The surface covered by this binder is a strip of mixed character. It begins on a helix with small alanines, a glutamine and two greasy side chains, runs into a loop and a short acidic stretch, and is flanked by loops bearing prolines and arginines. It belongs to the pyridoxamine 5'-phosphate oxidase N-terminal domain-containing protein from Burkholderiales. The structures here were computed, and so was every verdict on binding; nothing was measured.

The target sequence: MADFAYTPEALALQQRFDTSALAAAELQVIVHDALTSDDSALVQSMDYFFLSTVDQSGSPTVSYKGGAPGFVRVHDERTLQFPCYDGNGMYYSMGNIAATAKVGMLFIDFETPARLRVQGDARLIDDPAVVGQWPGAQFAVQVQITALITNCPRYIPRMQRVAASRYVPNAVTGEQPIPGWKRIDAIQGVLPQRDQGLADSAGGQISMGDWEAMVKRGDPLA

The starting binder, a small helical protein: SDAEAEARESAQLALEVAIAVSYELANYDDEDDDEEARRLRAEAAEIMRETQELLARSDGVDVDDLTEEARLLFQRMNRVEGKQLAR

Here is the predicted structure of the unmutated complex.
């Protein structure tokens, strides 16, 4: 058996609603711990996923992670790797990984549709041989897979992609467009050293109010 | 062993579920009954037959092999369903 097991509370609900045999079948056949070729194909086709982490108090959080298609690398059938790019400077999910290691990943394609849930233990990686797989990445995350769940696509609503984010780092050069929030005049003094002066190259500083207006109207330069 | 017997029973139940689901996909009511729609229903019917054959011999198959074969059938089935839903 993989590391996955039903909790006593899950077992009690299965008994209450008469799903114990079905849940056992799902544990036996659907829950697994090594990526199949179909799992790998889905991961390698995706340009986003949702990352779940927990802090030391057990408080969970979920964040969106995006990149170029295939930015999550299948290192081997039990190991995934993905980059950490410059973002808003919080590093909250990454700090959780450093503290507790536990992650969930949801790959969900609303167009095919298809989905894959991953559970694993993660760590931050600074090794240039690994990080160099993604030009522009600050560091990488390696996930040791402990469970995989391939649920059916039946309940996934169909959606249609309109556009990729313009702020995805270039897969060859690593360059990221300068986001509008880094131009806000009030925060220039607290930006990290590497971001000093970027507002001038992006068209000058803007006020907080100007930036908020850009966000409300959906300005792609915000 | 008792664990092996339980695992075999669970895999066999999963195959019964796959038969039911693949039957549903083989009868999928597509708005546009073109060549692709017919191909997808035919693929679902093939999955159903393969699943029935595996279940029929499942008492004699190593339980780890049975589990792996069942998982691959479920993934094929999910792929057909996804393609039908995307139409």

Two binder helices, the first and the third, made the starting interface. On the first, Ser10 and Leu13 lay against target residues Gln28, Ala21 and Ala25, Ala14 rested on target Val29, and Glu24 formed a salt bridge with target Arg154. On the third, Thr67 hydrogen-bonded to target Gln28, Ala70 and Phe74 covered target Val29, and the side chain of Arg71 hydrogen-bonded to the backbone of Val29. Further along, Gln75 and Arg79 met the acidic stretch at target Asp38 and Asp39, while Asn78, Glu81 and Leu85 reached target Pro153 and its neighbors. Each variant below was built on the parent sequence, the best design up to that point, and replaced it only if predicted to bind better.

The first variant carried Ala14→Asn, on the first helix. It was strongly disfavored by the calculation. Ala14 had sat directly on target Val29; with asparagine there, the model no longer gave a trustworthy placement of the binder. A likely reason is that a larger, polar side chain suits this greasy contact poorly.

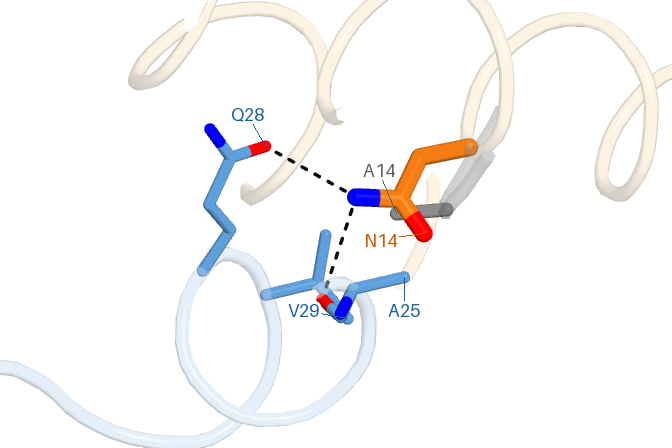
Close-up of Ala14→Asn near target residues Ala25, Gln28 and Val29, with the old side chain in gray, the new one in orange and the target's residues in blue. These views use one predicted model apiece and draw its polar contacts as dashes; the text counts only contacts that most of the models share.

Next came Arg87→Ala, at the binder's last residue. This was predicted to impair binding severely. In the parent sequence, the backbone of Arg87 hydrogen-bonded to target Arg158, and the variant had no reliable docked position in which to look for that bond. Since alanine also has a backbone, the contacts alone do not explain the size of the loss.

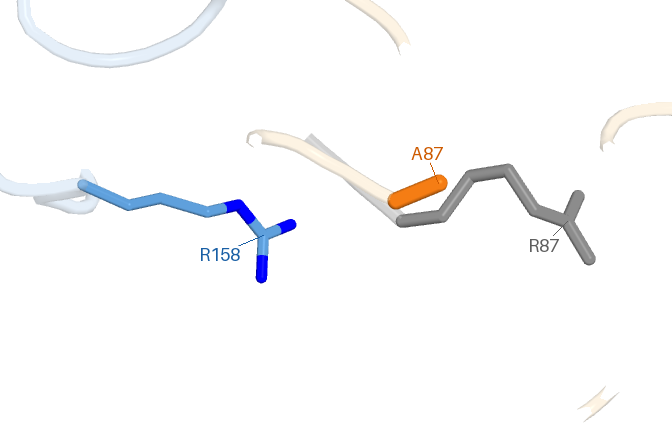
Close-up of Arg87→Ala beside target Arg158.

In another variant, Arg71→Lys altered the middle of the third helix. A large loss of affinity was expected. The arginine side chain had hydrogen-bonded to the backbone of target Val29 and lain against target His32. Lysine keeps the positive charge but has fewer hydrogen-bonding groups, which may be why the binder could no longer be placed with confidence.

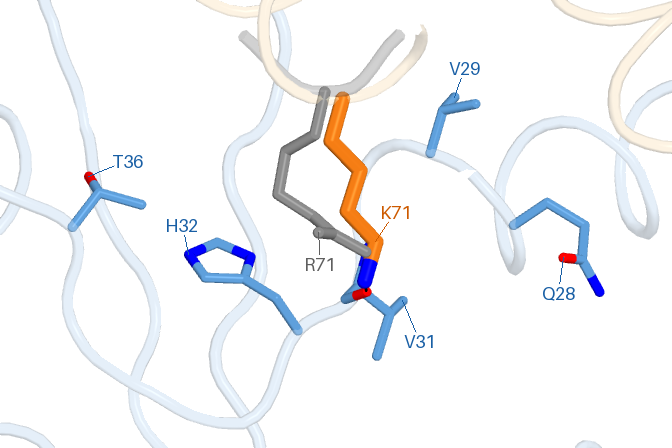
Close-up of Arg71→Lys with target residues Gln28, Val29, Val31, His32 and Thr36.

The following variant combined Ala7→Tyr, Ala70→Tyr and Phe74→Leu. Together they were expected to make a much weaker binder. Ala7 had only grazed target Gln28, Ala70 had rested on target Val29, and Phe74 had covered target Val29 and Ile30. No dependable pose emerged, so the contacts cannot show which substitution did the harm. Two added tyrosines may simply have been too bulky for places where alanine had fitted.

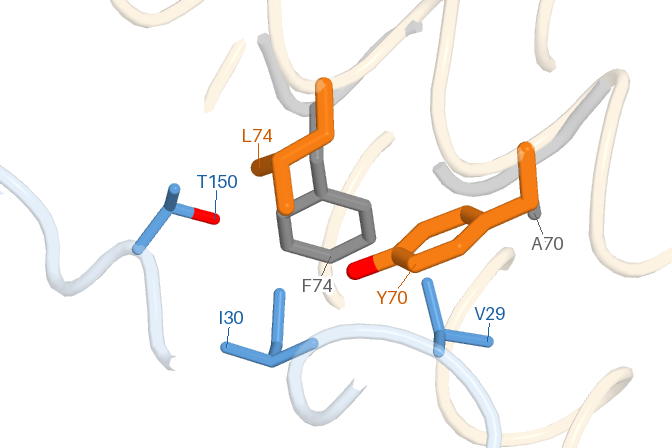
Close-up of Phe74→Leu and Ala70→Tyr, laid onto the parent's pose, near target residues Val29, Ile30 and Thr150.

Ala11→Glu, Arg79→Val and Lys83→Arg were then tested together, and the calculation disfavored the trio by a wide margin. Ala11 had made slight contact with target Gln28 and Val29, and Lys83 with target Thr112. Arg79 had done more, forming a salt bridge with target Asp38. Valine carries no charge and cannot form that bridge, a plausible contributor, but the variant was not placed confidently and the three effects cannot be separated.

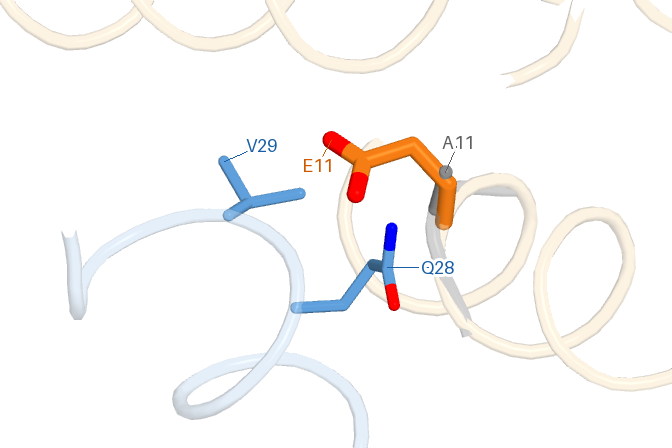
Close-up of Ala11→Glu, laid onto the parent's pose, near target residues Gln28 and Val29.

Thr67→Ser, a single substitution on the third helix, removed just one methyl group. Even so, a heavy predicted loss followed. Thr67 had hydrogen-bonded to target Gln28, and serine still has a hydroxyl group that could do the same. The missing methyl may have mattered, but with no firm pose to inspect, the reason stays open.

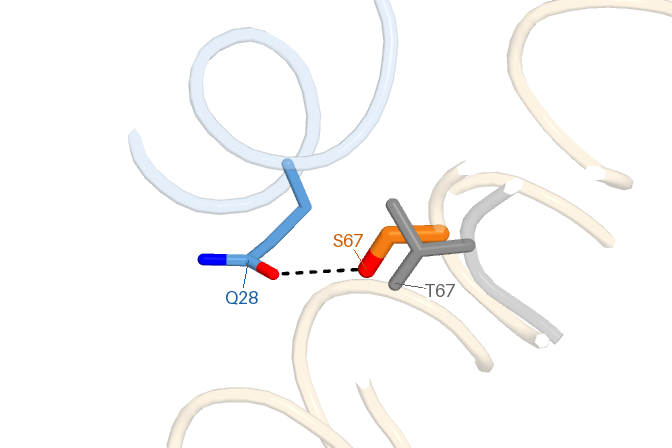
Close-up of Thr67→Ser beside target Gln28.

Leu85→Met, near the end of the third helix, exchanged one greasy side chain for another. It was predicted to impair binding badly. Leu85 had nestled against target Pro113 and Pro153. Methionine is longer and more flexible, so it may have filled that space less well, though the model offered no settled arrangement to confirm this.

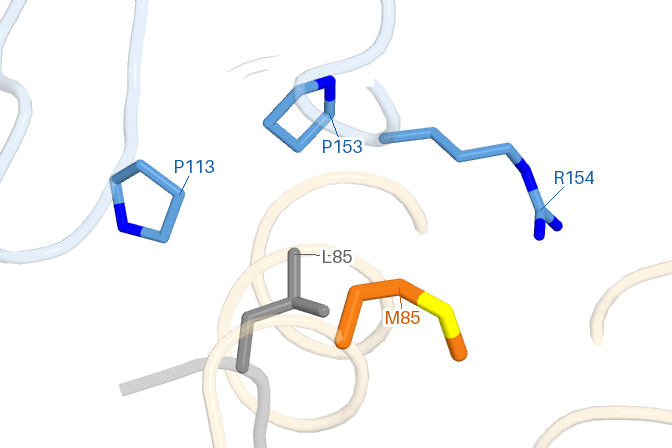
Close-up of Leu85→Met with target residues Pro113, Pro153 and Arg154.

Position 14 was revisited with Ala14→Arg. The variant was expected to bind far more weakly than the parent sequence. Here a small residue facing target Val29 gave way to a long, charged one, and again the binder had no convincing placement. As with asparagine, the added size and polarity are the likeliest problem.

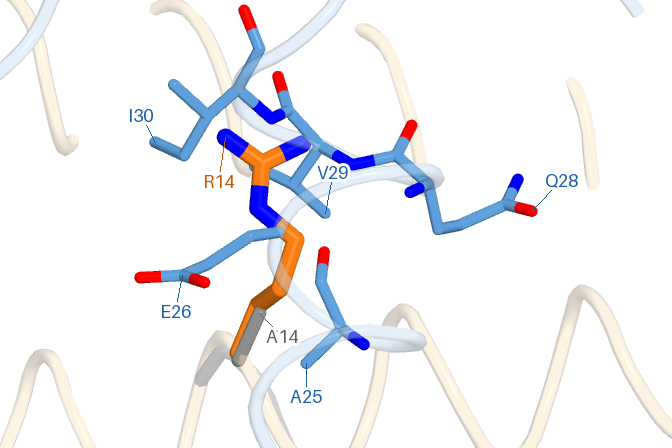
Close-up of Ala14→Arg, laid onto the parent's pose, near target residues Ala25, Glu26, Gln28, Val29 and Ile30.

One turn earlier on the same helix, Ser10→Asn was tried alone. It was predicted to improve binding, and this variant became the new parent sequence. Ser10 had touched only target Gln28; Asn10 touched both Gln28 and target Ala24. The longer side chain probably reached more of the target's helix while staying polar beside a polar glutamine.

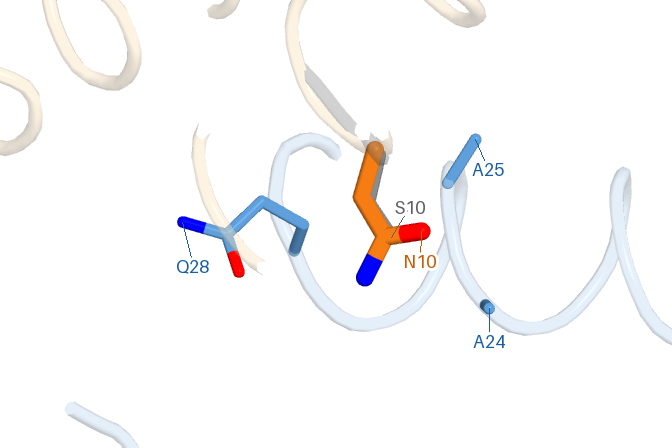
Close-up of Ser10→Asn with target residues Ala24, Ala25 and Gln28.

On that new parent, Ala14→Ile, Arg71→Leu and Arg79→Gln were introduced together. The calculation disfavored the combination strongly. It put a bulkier side chain opposite target Val29, removed the arginine that had bonded to the backbone of Val29, and gave up the charge that had paired with target Asp38. Any of these could have hurt; without a confident pose, none can be singled out.

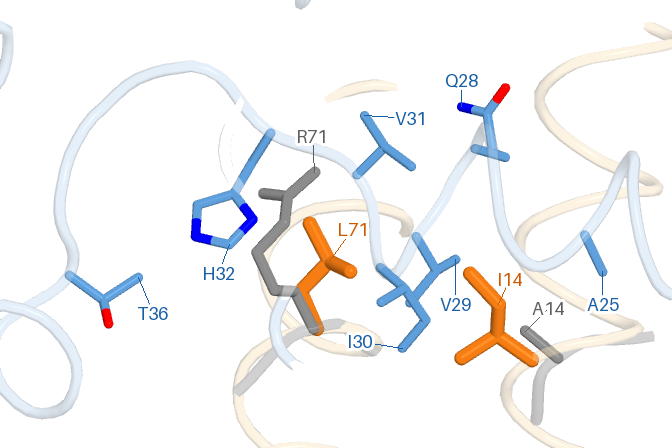
Close-up of Arg71→Leu and Ala14→Ile, laid onto the parent's pose, near target residues Ala25, Gln28, Val29, Ile30, Val31, His32 and Thr36.

Glu24→Asp, Phe74→Leu and Arg79→Gln formed the next variant, which was expected to have greatly reduced affinity. This time the contacts could be compared. Asp24 had no lasting contact with the target, whereas Glu24 had bridged to target Arg154; aspartate's shorter side chain may have fallen short. Gln79 kept a hydrogen bond to target Asp38 but not the salt bridge. Leu74 still covered target Val29 and Ile30. Elsewhere, Leu72 gained contact with target Thr36, while Gln75 lost Asp38 and Leu85 lost Pro113. The two missing salt bridges are the clearest change, but their shares are unknown.

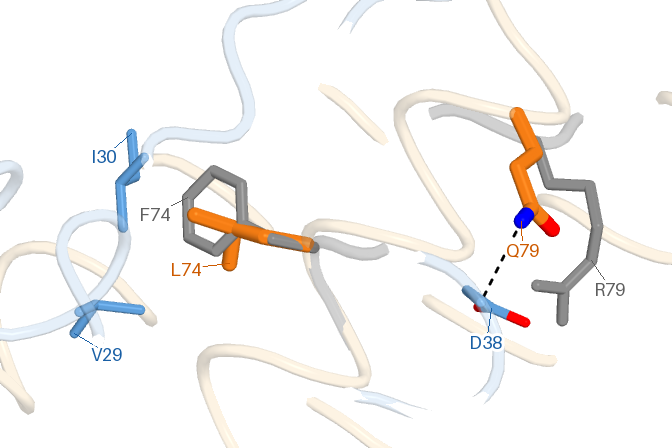
Close-up of Phe74→Leu and Arg79→Gln with target residues Val29, Ile30 and Asp38.

Another variant joined Glu16→Arg and Val21→Thr on the first helix with Asn78→Trp on the third. A gain was predicted, and all three substitutions were carried forward into the parent sequence. Asn78 had touched target Cys152 and Pro153; Trp78 covered those two plus target Ile30, Thr150 and Asn151. The broad aromatic ring probably helped by spanning more of this surface. Position 16 had no steady contact before or after, and Thr21 lost a slight brush with target Arg154. Ala7 also gained a backbone hydrogen bond to target Gln28, and Asn10 gained a hydrogen bond to Gln28 and contact with target Ala25. Because the three were never separated, tryptophan's credit remains provisional.

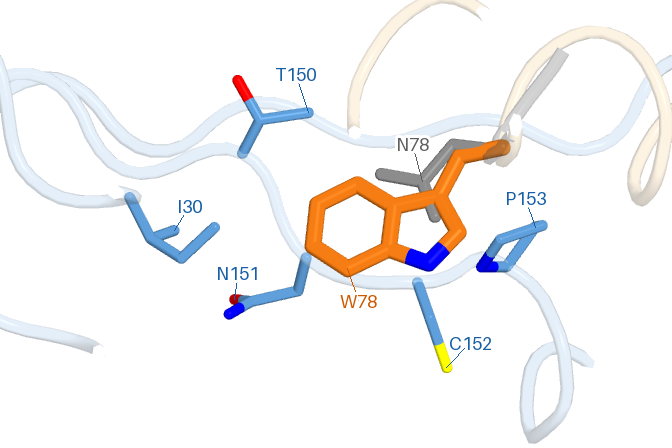
Close-up of Asn78→Trp with target residues Ile30, Thr150, Asn151, Cys152 and Pro153.

Asn10→Leu, Gly82→Ile and Leu85→Phe were then combined, and a steep loss was predicted. Asn10 had by now touched target Ala24, Ala25 and Gln28, with a hydrogen bond to Gln28 that leucine's side chain cannot make. Gly82 had only skimmed target Thr112, Pro113 and Pro153, and Leu85 had rested on the two prolines while its backbone bonded to target Arg158. The new complex had no credible pose, so the blame cannot be divided.

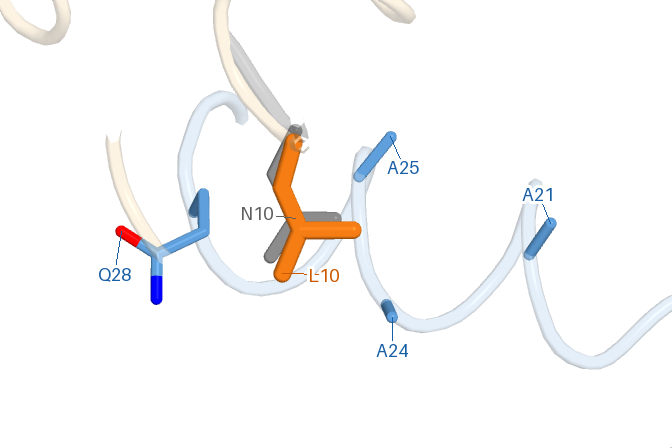
Close-up of Asn10→Leu with target residues Ala21, Ala24, Ala25 and Gln28.

Glu81→Ala stood alone in its variant. It was predicted to impair binding by a large margin. Glu81 had formed a salt bridge with target Arg154 and lain against it and Pro153; Ala81 kept only a faint touch on Pro153. Losing the negative charge opposite an arginine is the probable cause. Hydrogen bonds from Ala7 and Asn10 to target Gln28 also vanished, as did Thr67's contact with target Val29.

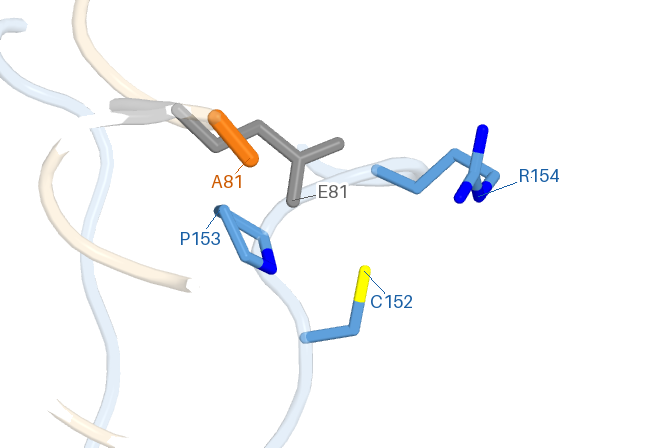
Close-up of Glu81→Ala with target residues Cys152, Pro153 and Arg154.

Ala7→His, Gln75→Lys and Trp78→Thr came as a set, and the result was expected to be a much weaker binder. His7 kept the backbone hydrogen bond to target Gln28 and added side-chain contact. Lys75 gained a salt bridge with target Asp39 and held its hydrogen bond to Thr150, but lost its other contacts with Thr36 and Asp38. Thr78 retained only Pro153 of the five target residues beneath Trp78. Contacts from Thr67 to Val29, Leu72 to Thr36 and Phe74 to Ile30 disappeared too. The small threonine's lost coverage probably outweighed the new charge pair, although the set was not taken apart.

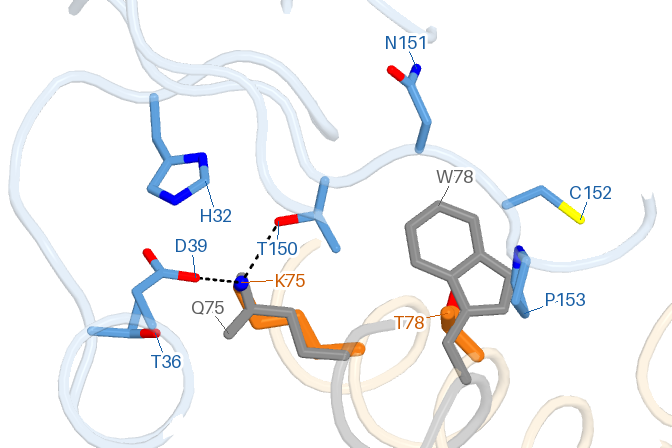
Close-up of Gln75→Lys and Trp78→Thr with target residues His32, Thr36, Asp39, Thr150, Asn151, Cys152 and Pro153.

With Ala7→Arg, Arg76→Phe and Leu85→Asn, the calculation again predicted a severe loss relative to the parent sequence. Arg7 kept the backbone hydrogen bond to target Gln28 and gained contact with it, while position 76 went from a slight touch on target Asp38 to nothing steady. Asn85 lost target Pro113 and Pro153 along with the backbone bond to Arg158, leaving a faint touch on Arg154. A polar side chain is a poor match for two prolines, which may explain part of the drop. Phe74 also lost Ile30, and Gln75 lost Asp38.

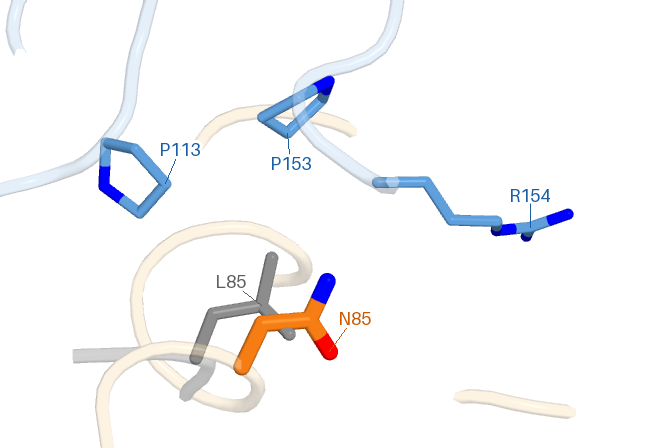
Close-up of Leu85→Asn with target residues Pro113, Pro153 and Arg154.

Ala11→Tyr was tested by itself. The predicted loss was plain, though smaller than most of the others. Tyr11 made the same slight contact with target Gln28 and Val29 as the alanine had, so its bulk earned nothing new. Meanwhile Thr67 lost its hydrogen bond to Gln28 and its contacts with Gln28 and Val29, perhaps because the large ring disturbed the fit nearby.

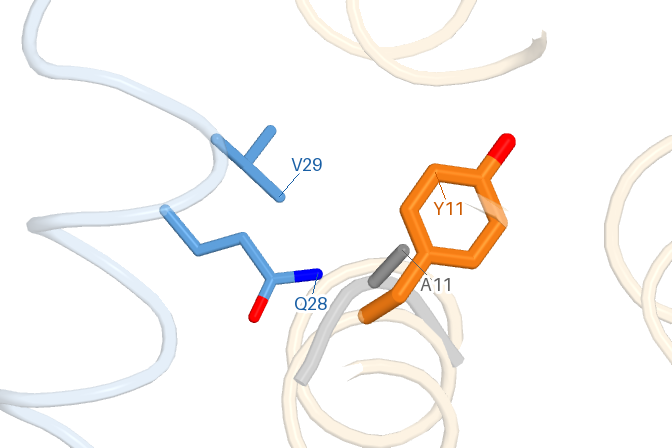
Close-up of Ala11→Tyr with target residues Gln28 and Val29.

The last variant held Leu25→Ala, Arg71→Val and Glu81→Met, and it was expected to reduce affinity greatly. Val71 still touched target Val29 and His32 but lost the hydrogen bonds to the backbone of Gln28 and Val29. Met81 lost the salt bridge with Arg154, and position 25 lost a glancing contact with the same residue. Asn10 and Ala7 also lost their hydrogen bonds to Gln28, and Asn10 its contact with Ala25. Greasy side chains cannot replace the polar bonds lost at 71 and 81, a likely reason for the result, though their shares are unresolved.

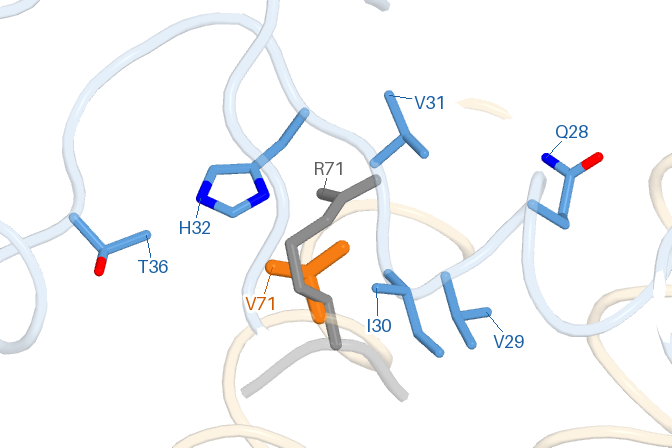
Close-up of Arg71→Val with target residues Gln28, Val29, Ile30, Val31, His32 and Thr36.

The overall best was therefore the parent sequence carrying Ser10→Asn, Glu16→Arg, Val21→Thr and Asn78→Trp. It was predicted to be a far stronger binder than the starting design, with a confidently modelled interface.

The final binder: SDAEAEARENAQLALRVAIATSYELANYDDEDDDEEARRLRAEAAEIMRETQELLARSDGVDVDDLTEEARLLFQRMWRVEGKQLAR

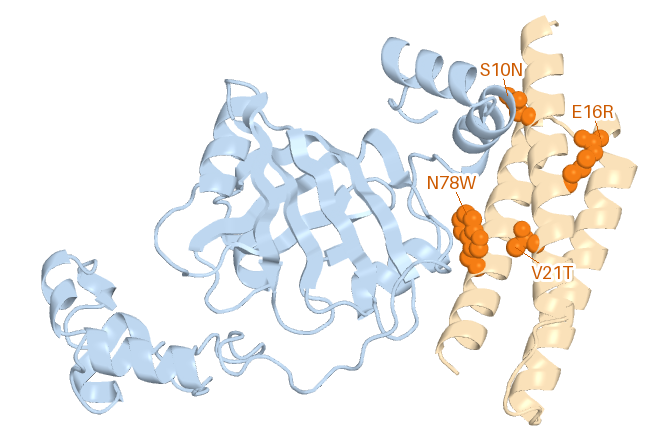
The whole final complex, with the target in pale blue, the binder in pale orange and the side chains that differ from the start shown as orange spheres.

What this target wants, as far as the predictions go, is close packing combined with well-matched polar contacts. Against target Val29, the predictions favor a small alanine at binder position 14: asparagine and arginine each failed alone, and isoleucine failed in company. Position 11 also appears to favor alanine, with tyrosine disfavored alone and glutamate in a combination. At position 10, asparagine suits target Gln28 and the nearby alanines better than serine did; leucine there was tested only alongside other changes.

On the third helix, Thr67 and Arg71 are best kept, since even the close substitutes serine and lysine were strongly disfavored. Glu81 should keep its negative charge opposite target Arg154. Glu24 likely helps at the same arginine, and Arg79 likely does so opposite target Asp38, but both were changed only in combinations. Leu85 fits the prolines at 113 and 153, and even methionine was a poor substitute. A broad aromatic at position 78 seems to suit the patch from Ile30 to Pro153, with the caution that tryptophan arrived with two other substitutions. Phe74 and Gln75 are sensibly left alone, though neither was tested singly. Arg87 is also worth keeping, for reasons the contacts do not reveal.

What to avoid follows from this: bulk where alanine sits close to the target, loss of charge opposite Arg154 or Asp38, and polar side chains against the prolines. A new contact is not enough if it costs established ones, as the lysine at position 75 may illustrate.